A nanobody against a DUF2007 domain-containing protein

The nanobody covered two helical stretches and their neighbouring loops on the DUF2007 domain-containing protein of Phocaeicola paurosaccharolyticus, a hydrophobic surface with polar and charged edges. None of these binders was made or assayed; all structures and outcomes were computed.

Target sequence: MTLKSLPQMQNSYQLAILKSILDDEEIPYFVRNENLSAAYGFIPDFQEELQVSEENYDRAIEIIKKGFPEITIE

Starting nanobody: QVQLQESGGGLVQPGGSLRLSCTASESLSNFLIMGWYRQISGKERELVARILTYFDLEDYSDSVKGRFTITRDNTKNTVYLQMNSLKRGDTAVYYCNALGRTGPKIESIWGQGTQVTVSS

Folding the sequences together gives this model.
Amino acid sequence: MTLKSLPQMQNSYQLAILKSILDDEEIPYFVRNENLSAAYGFIPDFQEELQVSEENYDRAIEIIKKGFPEITIE
Amino acid sequence: QVQLQESGGGLVQPGGSLRLSCTASESLSNFLIMGWYRQISGKERELVARILTYFDLEDYSDSVKGRFTITRDNTKNTVYLQMNSLKRGDTAVYYCNALGRTGPKIESIWGQGTQVTVSS
């Protein structure tokens, strides 16, 4: 299974909102480095990297483009 | 044809308060996000605040944190933006935005905007 990275959110609140929408839309996602953040015990303005399957990438990108229009997507 | 109707804009002195309202033509349960963006003259549209319609999770731009509060009333299909301690830099056209479902497709809906002017 090939995973593709989603654009990074600008803060933890945006990230939490995106995760909630992906869950509601039943789009599985994987969090890169979430365990490292918990292991270090710090609360950074850290943008976690979310990854989705190649099959779900276009749907996830559409959600981000339409729900977070202030974020620039290449 | 989903429509968003903003109201509550106007002229206010620095330090004053305004409350914006955005009423949807359909139940808020048909949306995922509702929020407010603003366009300051000569700049691109920027986030002010957003809220999930089915969960109490909110996001604010750093420039408004502590001064603005977004709330929703699902019984009135309305989202509010309480703007306190207004500054001249808050002068802008404020737009309501909603992210909703249309069958299998997700759509972004925008209001027509309401002017907020902070001036003495």

Numbering is sequential along each chain, without an antibody scheme. At the start, the binder's CDR1 and CDR2 lay along the target helix bearing I17 and I21, CDR3 met target K66 and G67, and framework residues covered target P69 and E70.

Trial 1. For the binder carrying Y to W at position 54 and D to P at position 59, predicted association was disfavored relative to the start. In CDR2, W54 rested on target S20 without tyrosine's hydrogen bonds to it or its packing on target D24. P59 removed a negative charge near target E70 and reached target I17, but binder L52 and L57 lost packing. Neither change could be blamed alone.

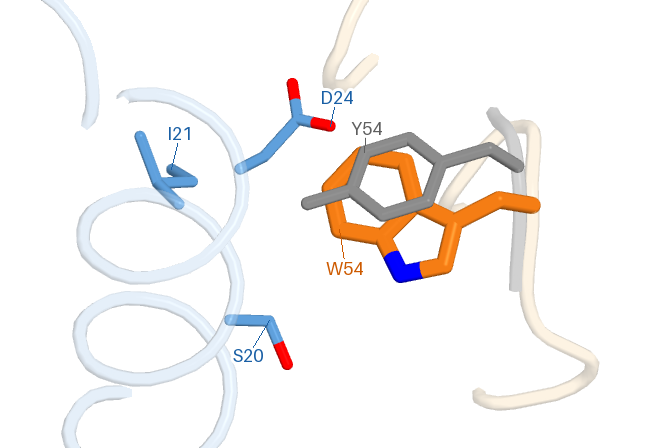
Y to W at position 54 beside target S20, I21 and D24, with the old side chain gray, the new one orange and the target blue. These views use one predicted model apiece and draw its polar contacts as dashes; the text follows the consensus of the predictions, so the two can differ.

Trial 2. Under Y to H at position 54, predicted affinity held steady, and the starting design was retained. Histidine hydrogen-bonded to target D24 instead of S20, while binder L52 left target I21. One polar contact may have compensated for another.

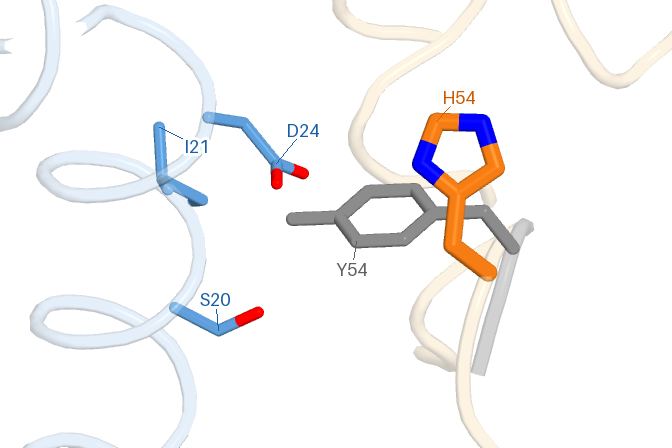
Y to H at position 54, with target S20, I21 and D24.

Trial 3. With I to L at position 33 and R to W at position 50, the interface was predicted to bind far worse. Binder I33 had packed against target I21 and G67, while R50 had paired with target E70 and hydrogen-bonded to the G67 backbone. The variant could not be placed reliably, so lost charge pairing and excess bulk remained only possible causes.

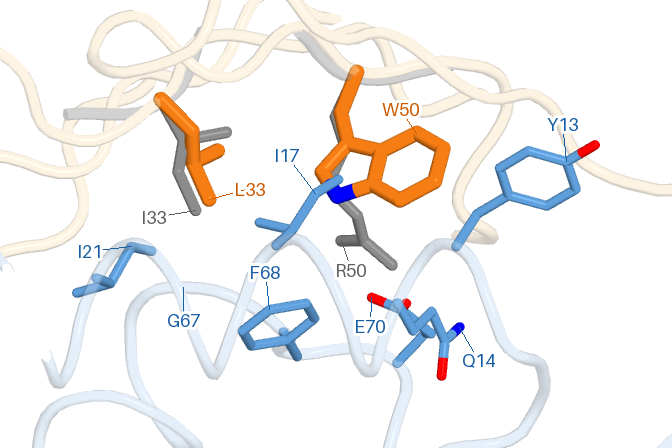
I to L at position 33 and R to W at position 50, laid onto the earlier pose near target I17, I21, G67, F68 and E70.

Trial 4. Owing to L to Y at position 32 and L to I at position 57, the modelled complex strengthened greatly, and both changes were carried forward. In CDR1, leucine had only grazed target I21, D24 and E25; tyrosine packed against them and hydrogen-bonded to E25, its ring and hydroxyl apparently suiting this border between nonpolar and acidic surface. In CDR2, I57 added target Y13 to its contacts with A16 and I17. Binder D59 gained hydrogen bonds to target N11 and Q14, while Y54 lost those to target S20. The credit belonged to the pair.

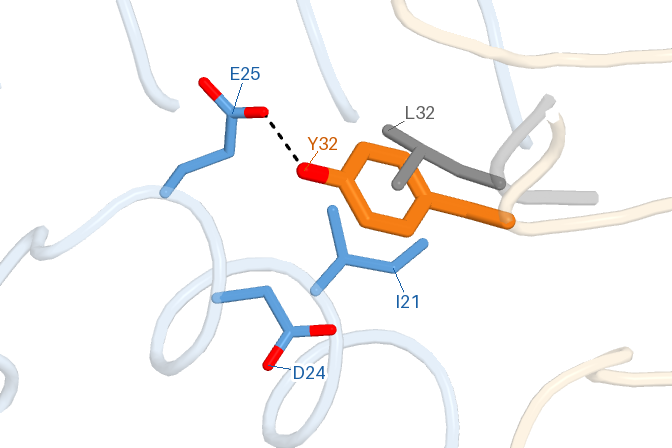
L to Y at position 32, with target I21, D24 and E25.

Trial 5. Judged against the best design so far, the variant with Y to L at position 32 and I to L at position 106 had a looser predicted hold. L32 kept only target I21. In CDR3, L106 shifted from target I63 to E25, preserving its backbone hydrogen bond to target K66. Losing tyrosine's contacts plausibly contributed, although the two effects were not separated.

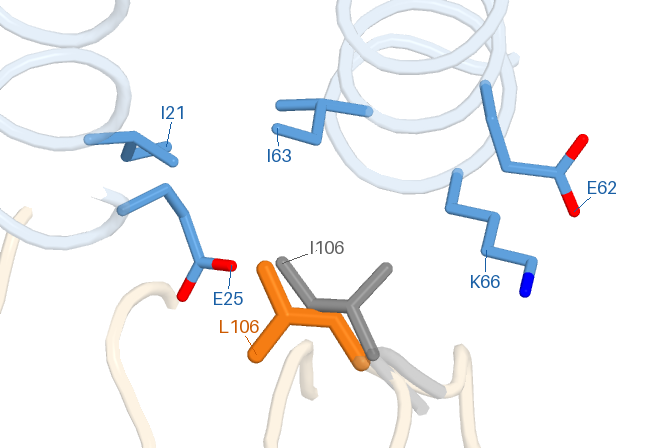
I to L at position 106, with target E25, I63 and K66.

Trial 6. For the binder carrying E to K at position 58, computed association was on par with the best design so far, and the change was not kept. Either side chain merely brushed target Y13, which may explain why reversing the charge mattered little. Binder R50 lost its hydrogen bond to the target G67 backbone without evident cost.

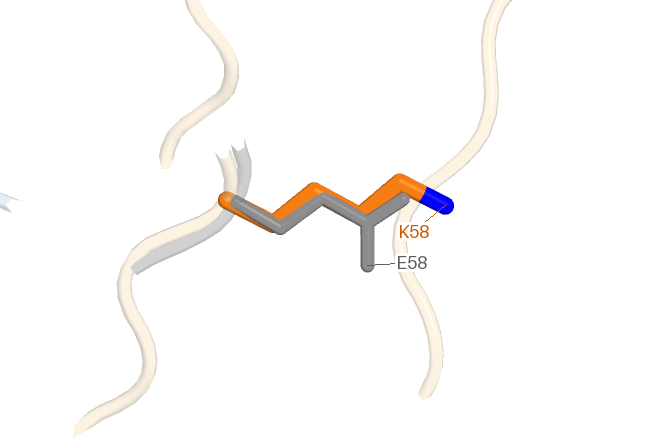
E to K at position 58, with no target residue near enough to draw.

Trial 7. Under Y to V at position 32, predicted affinity went down sharply. Valine touched target I21 but seemed too short to reach D24 and E25, and had no hydroxyl to offer them. Binder I33 also lost target F68, and D59 its hydrogen bond to target Q14. This single change showed that position 32 mattered in its own right.

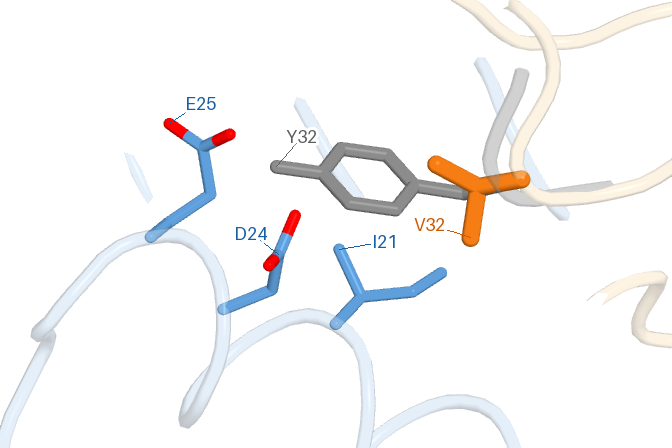
Y to V at position 32, with target I21, D24 and E25.

Trial 8. With F to L at position 55, the interface was predicted to bind better, making this the best design so far. Both side chains only skimmed target S20, so any explanation was probably indirect. Binder Y32 gained a hydrogen bond to target D24, L52 moved from target S20 to I21, and Y54 regained the target S20 backbone, although R101 lost its salt bridge with target E25. The smaller residue may have let CDR2 settle differently.

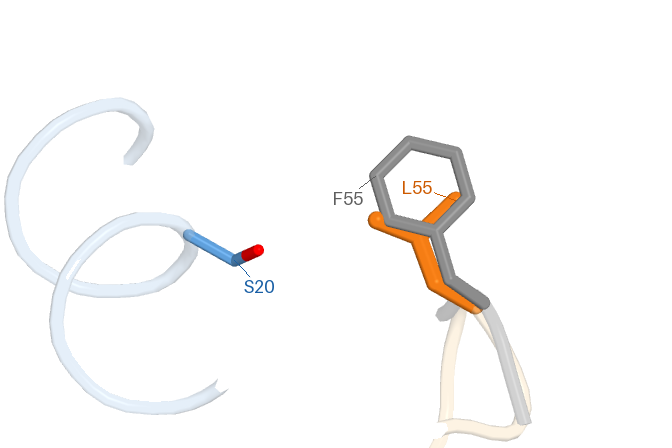
F to L at position 55, with target S20.

Trial 9. Owing to R to M at position 50, the modelled complex weakened. Methionine preserved packing against target I17 and F68 but lost the salt bridge to E70 and the hydrogen bond to the G67 backbone. Arginine's charged tip therefore appeared to add something that a nonpolar chain could not.

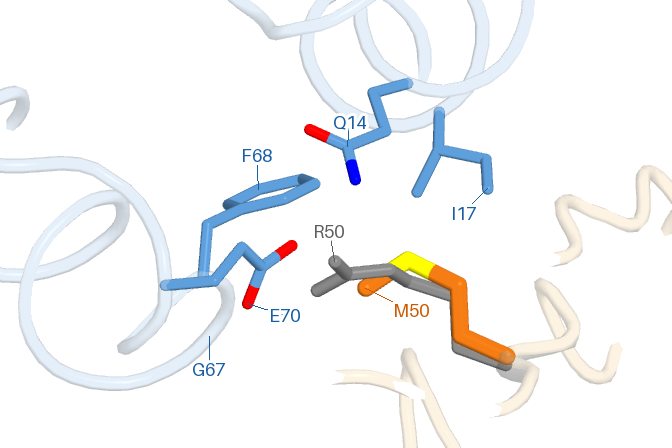
R to M at position 50, with target I17, G67, F68 and E70.

Trial 10. Judged against the best design so far, the variant with L to R at position 99 had a far looser predicted hold. This CDR3 leucine had lain against target K66 and G67, and with arginine no dependable binding arrangement emerged. A long, positive side chain may have been hard to accommodate beside the target's lysine.

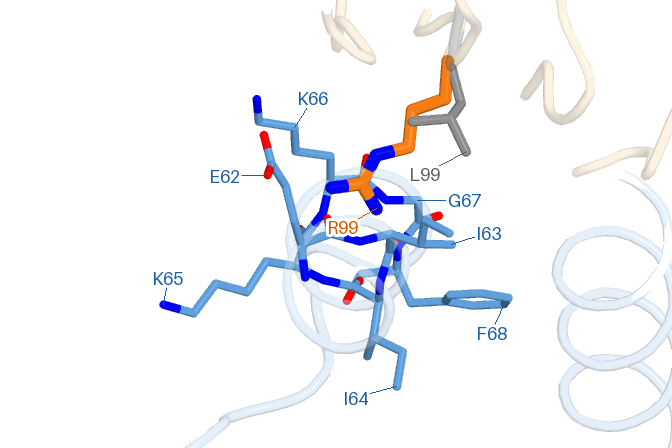
L to R at position 99, laid onto the earlier pose near target I63, K66, G67 and F68.

Trial 11. For the binder carrying I to Y at position 33, predicted association was strongly disfavored. Isoleucine had bridged both target helices, touching I17, I21, G67 and the adjoining F68. Tyrosine kept only G67, adding a hydrogen bond to its backbone, and binder L52, Y54 and D59 lost contacts too. The larger, polar ring probably fitted this hydrophobic centre poorly.

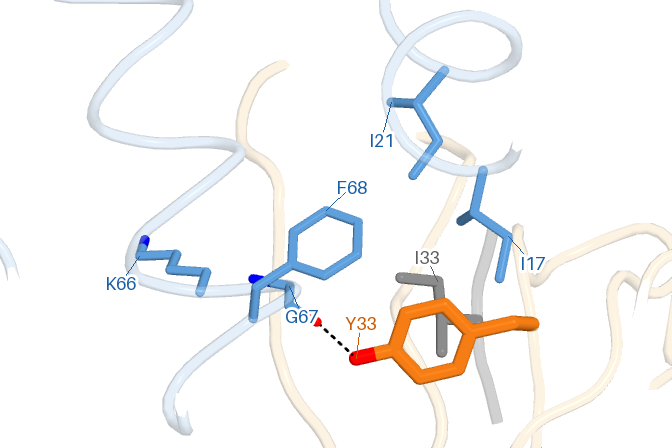
I to Y at position 33, with target I17, I21, G67 and F68.

Trial 12. Under D to H at position 59 and R to L at position 101, computed affinity fell steeply. H59 retained its packing and the hydrogen bond to target N11 but lost the one to Q14. L101 gave up arginine's salt bridge with target D24 and scarcely reached the surface. New CDR3 contacts with target R59 and K66 evidently did not compensate, and each change's share remained unknown.

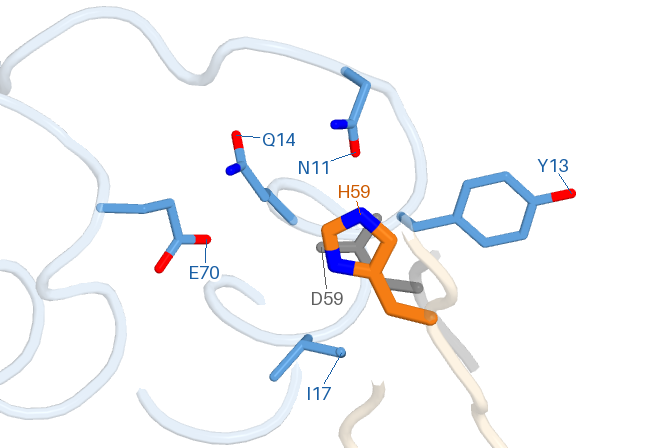
D to H at position 59, with target N11, Y13 and Q14.

Trial 13. With L to V at position 52, the interface was predicted to bind far worse. Leucine had spanned target I17 and I21, whereas valine reached only I17. Binder I33 also lost target F68, and I57 lost target A16, suggesting that the shorter side chain disturbed the surrounding hydrophobic packing.

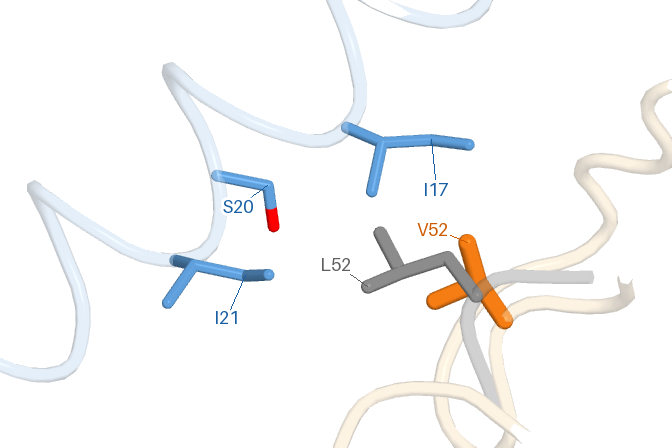
L to V at position 52, with target I17, S20 and I21.

Trial 14. Owing to Y to M at position 32, the modelled complex weakened. Methionine held target I21 but lost the packing and hydrogen bonds at D24 and E25, even as binder R101 regained a salt bridge to the latter. Like leucine and valine, it seemed to satisfy only the nonpolar part of this site.

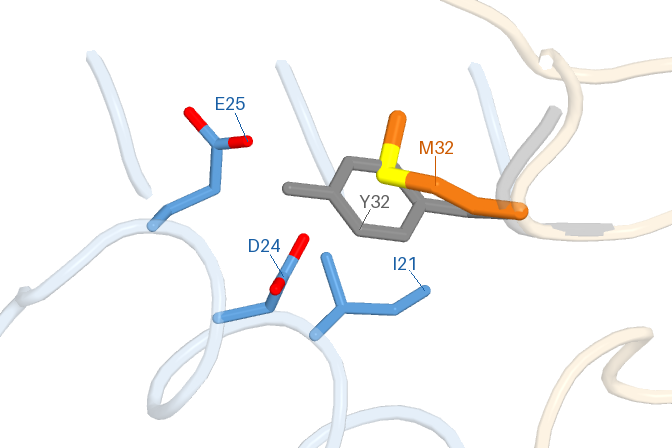
Y to M at position 32, with target I21, D24 and E25.

Trial 15. Judged against the best design so far, the variant with T to I at position 53 had a predicted hold neither firmer nor looser. Neither residue made lasting contact with the target, consistent with that result, and threonine stayed.

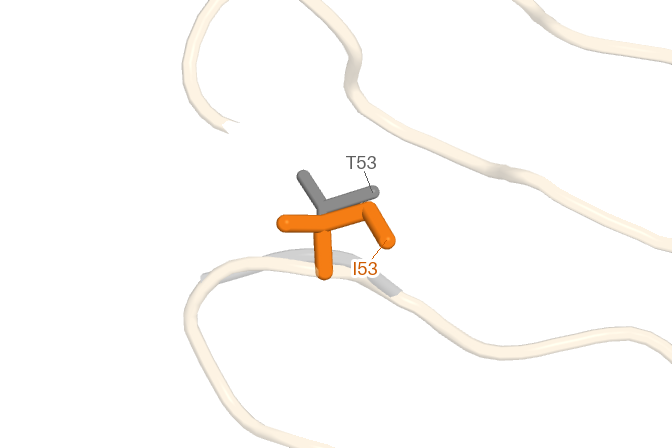
T to I at position 53, with no target residue near enough to draw.

Trial 16. For the binder carrying L to T at position 99, predicted association was disfavored. Threonine still lay against target K66 and G67 and added a hydrogen bond to the K66 backbone. Binder L52, however, lost target I21, and R101 switched from target D24 to E25, approaching the positive target R59. The new bond apparently did not offset a poorer overall fit.

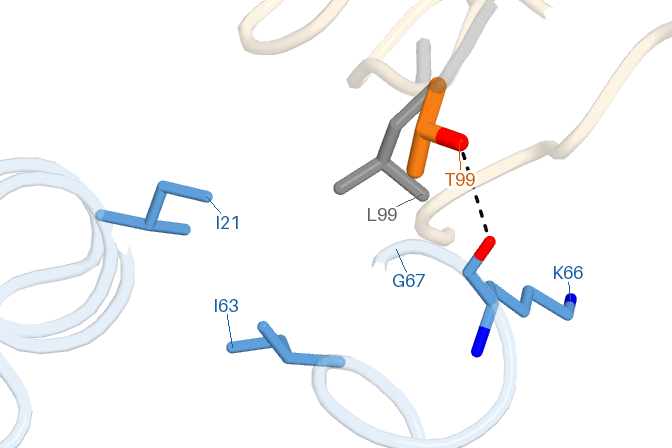
L to T at position 99, with target I21, I63, K66 and G67.

Trial 17. Under L to I at position 99, predicted affinity went down. Isoleucine also kept target K66 and G67, so its own contacts did not explain the decline. Elsewhere, binder Y32 lost its hydrogen bond to target D24, and I33 and Y37 lost packing on target F68 and E70, respectively. Branching next to the backbone, shared with threonine, may have shifted how the binder sat.

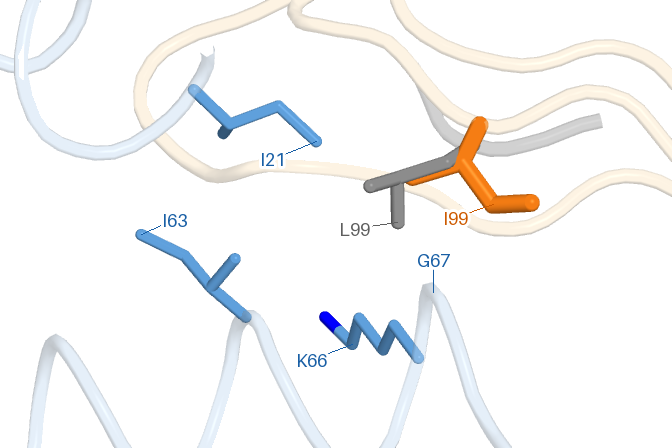
L to I at position 99, with target I21, I63, K66 and G67.

The best design overall came from trial 8 and was predicted to bind far better than the start, with a confidently modelled interface. It carried L to Y at position 32, F to L at position 55 and L to I at position 57.

Final nanobody: QVQLQESGGGLVQPGGSLRLSCTASESLSNFYIMGWYRQISGKERELVARILTYLDIEDYSDSVKGRFTITRDNTKNTVYLQMNSLKRGDTAVYYCNALGRTGPKIESIWGQGTQVTVSS

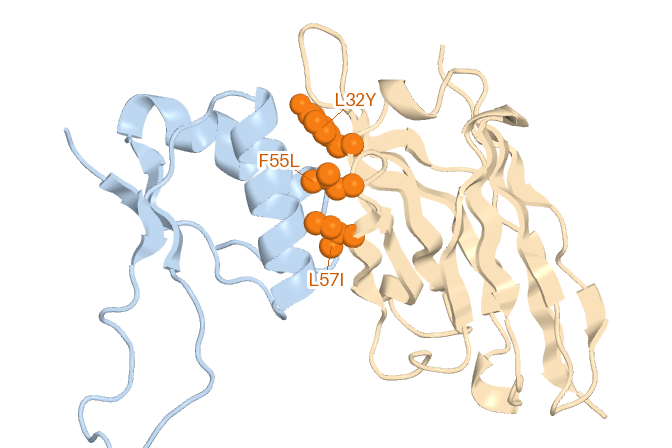
The final complex, with the target pale blue, the binder pale orange and side chains differing from the start as orange spheres.

The predictions favored medium-sized aliphatic side chains at the centre: binder I33 and L52 over target I17 and I21, and L99 against target K66 and G67. Around them, they favored residues that both packed and made polar bonds, notably Y32 at target D24 and E25, and R50 at target E70. Leucine was preferred to phenylalanine at binder position 55. Binder I57 near target Y13, D59 at target N11 and Q14, and R101 at target D24 were supported only by paired changes, while framework Y37 and W110 covered target P69 but were never varied.

The single changes tried at binder positions 53, 54 and 58 made little predicted difference. The predictions argued against purely nonpolar residues at 32 or 50, a bulky polar ring at 33, a shorter chain at 52, and positive charge or branching next to the backbone at 99.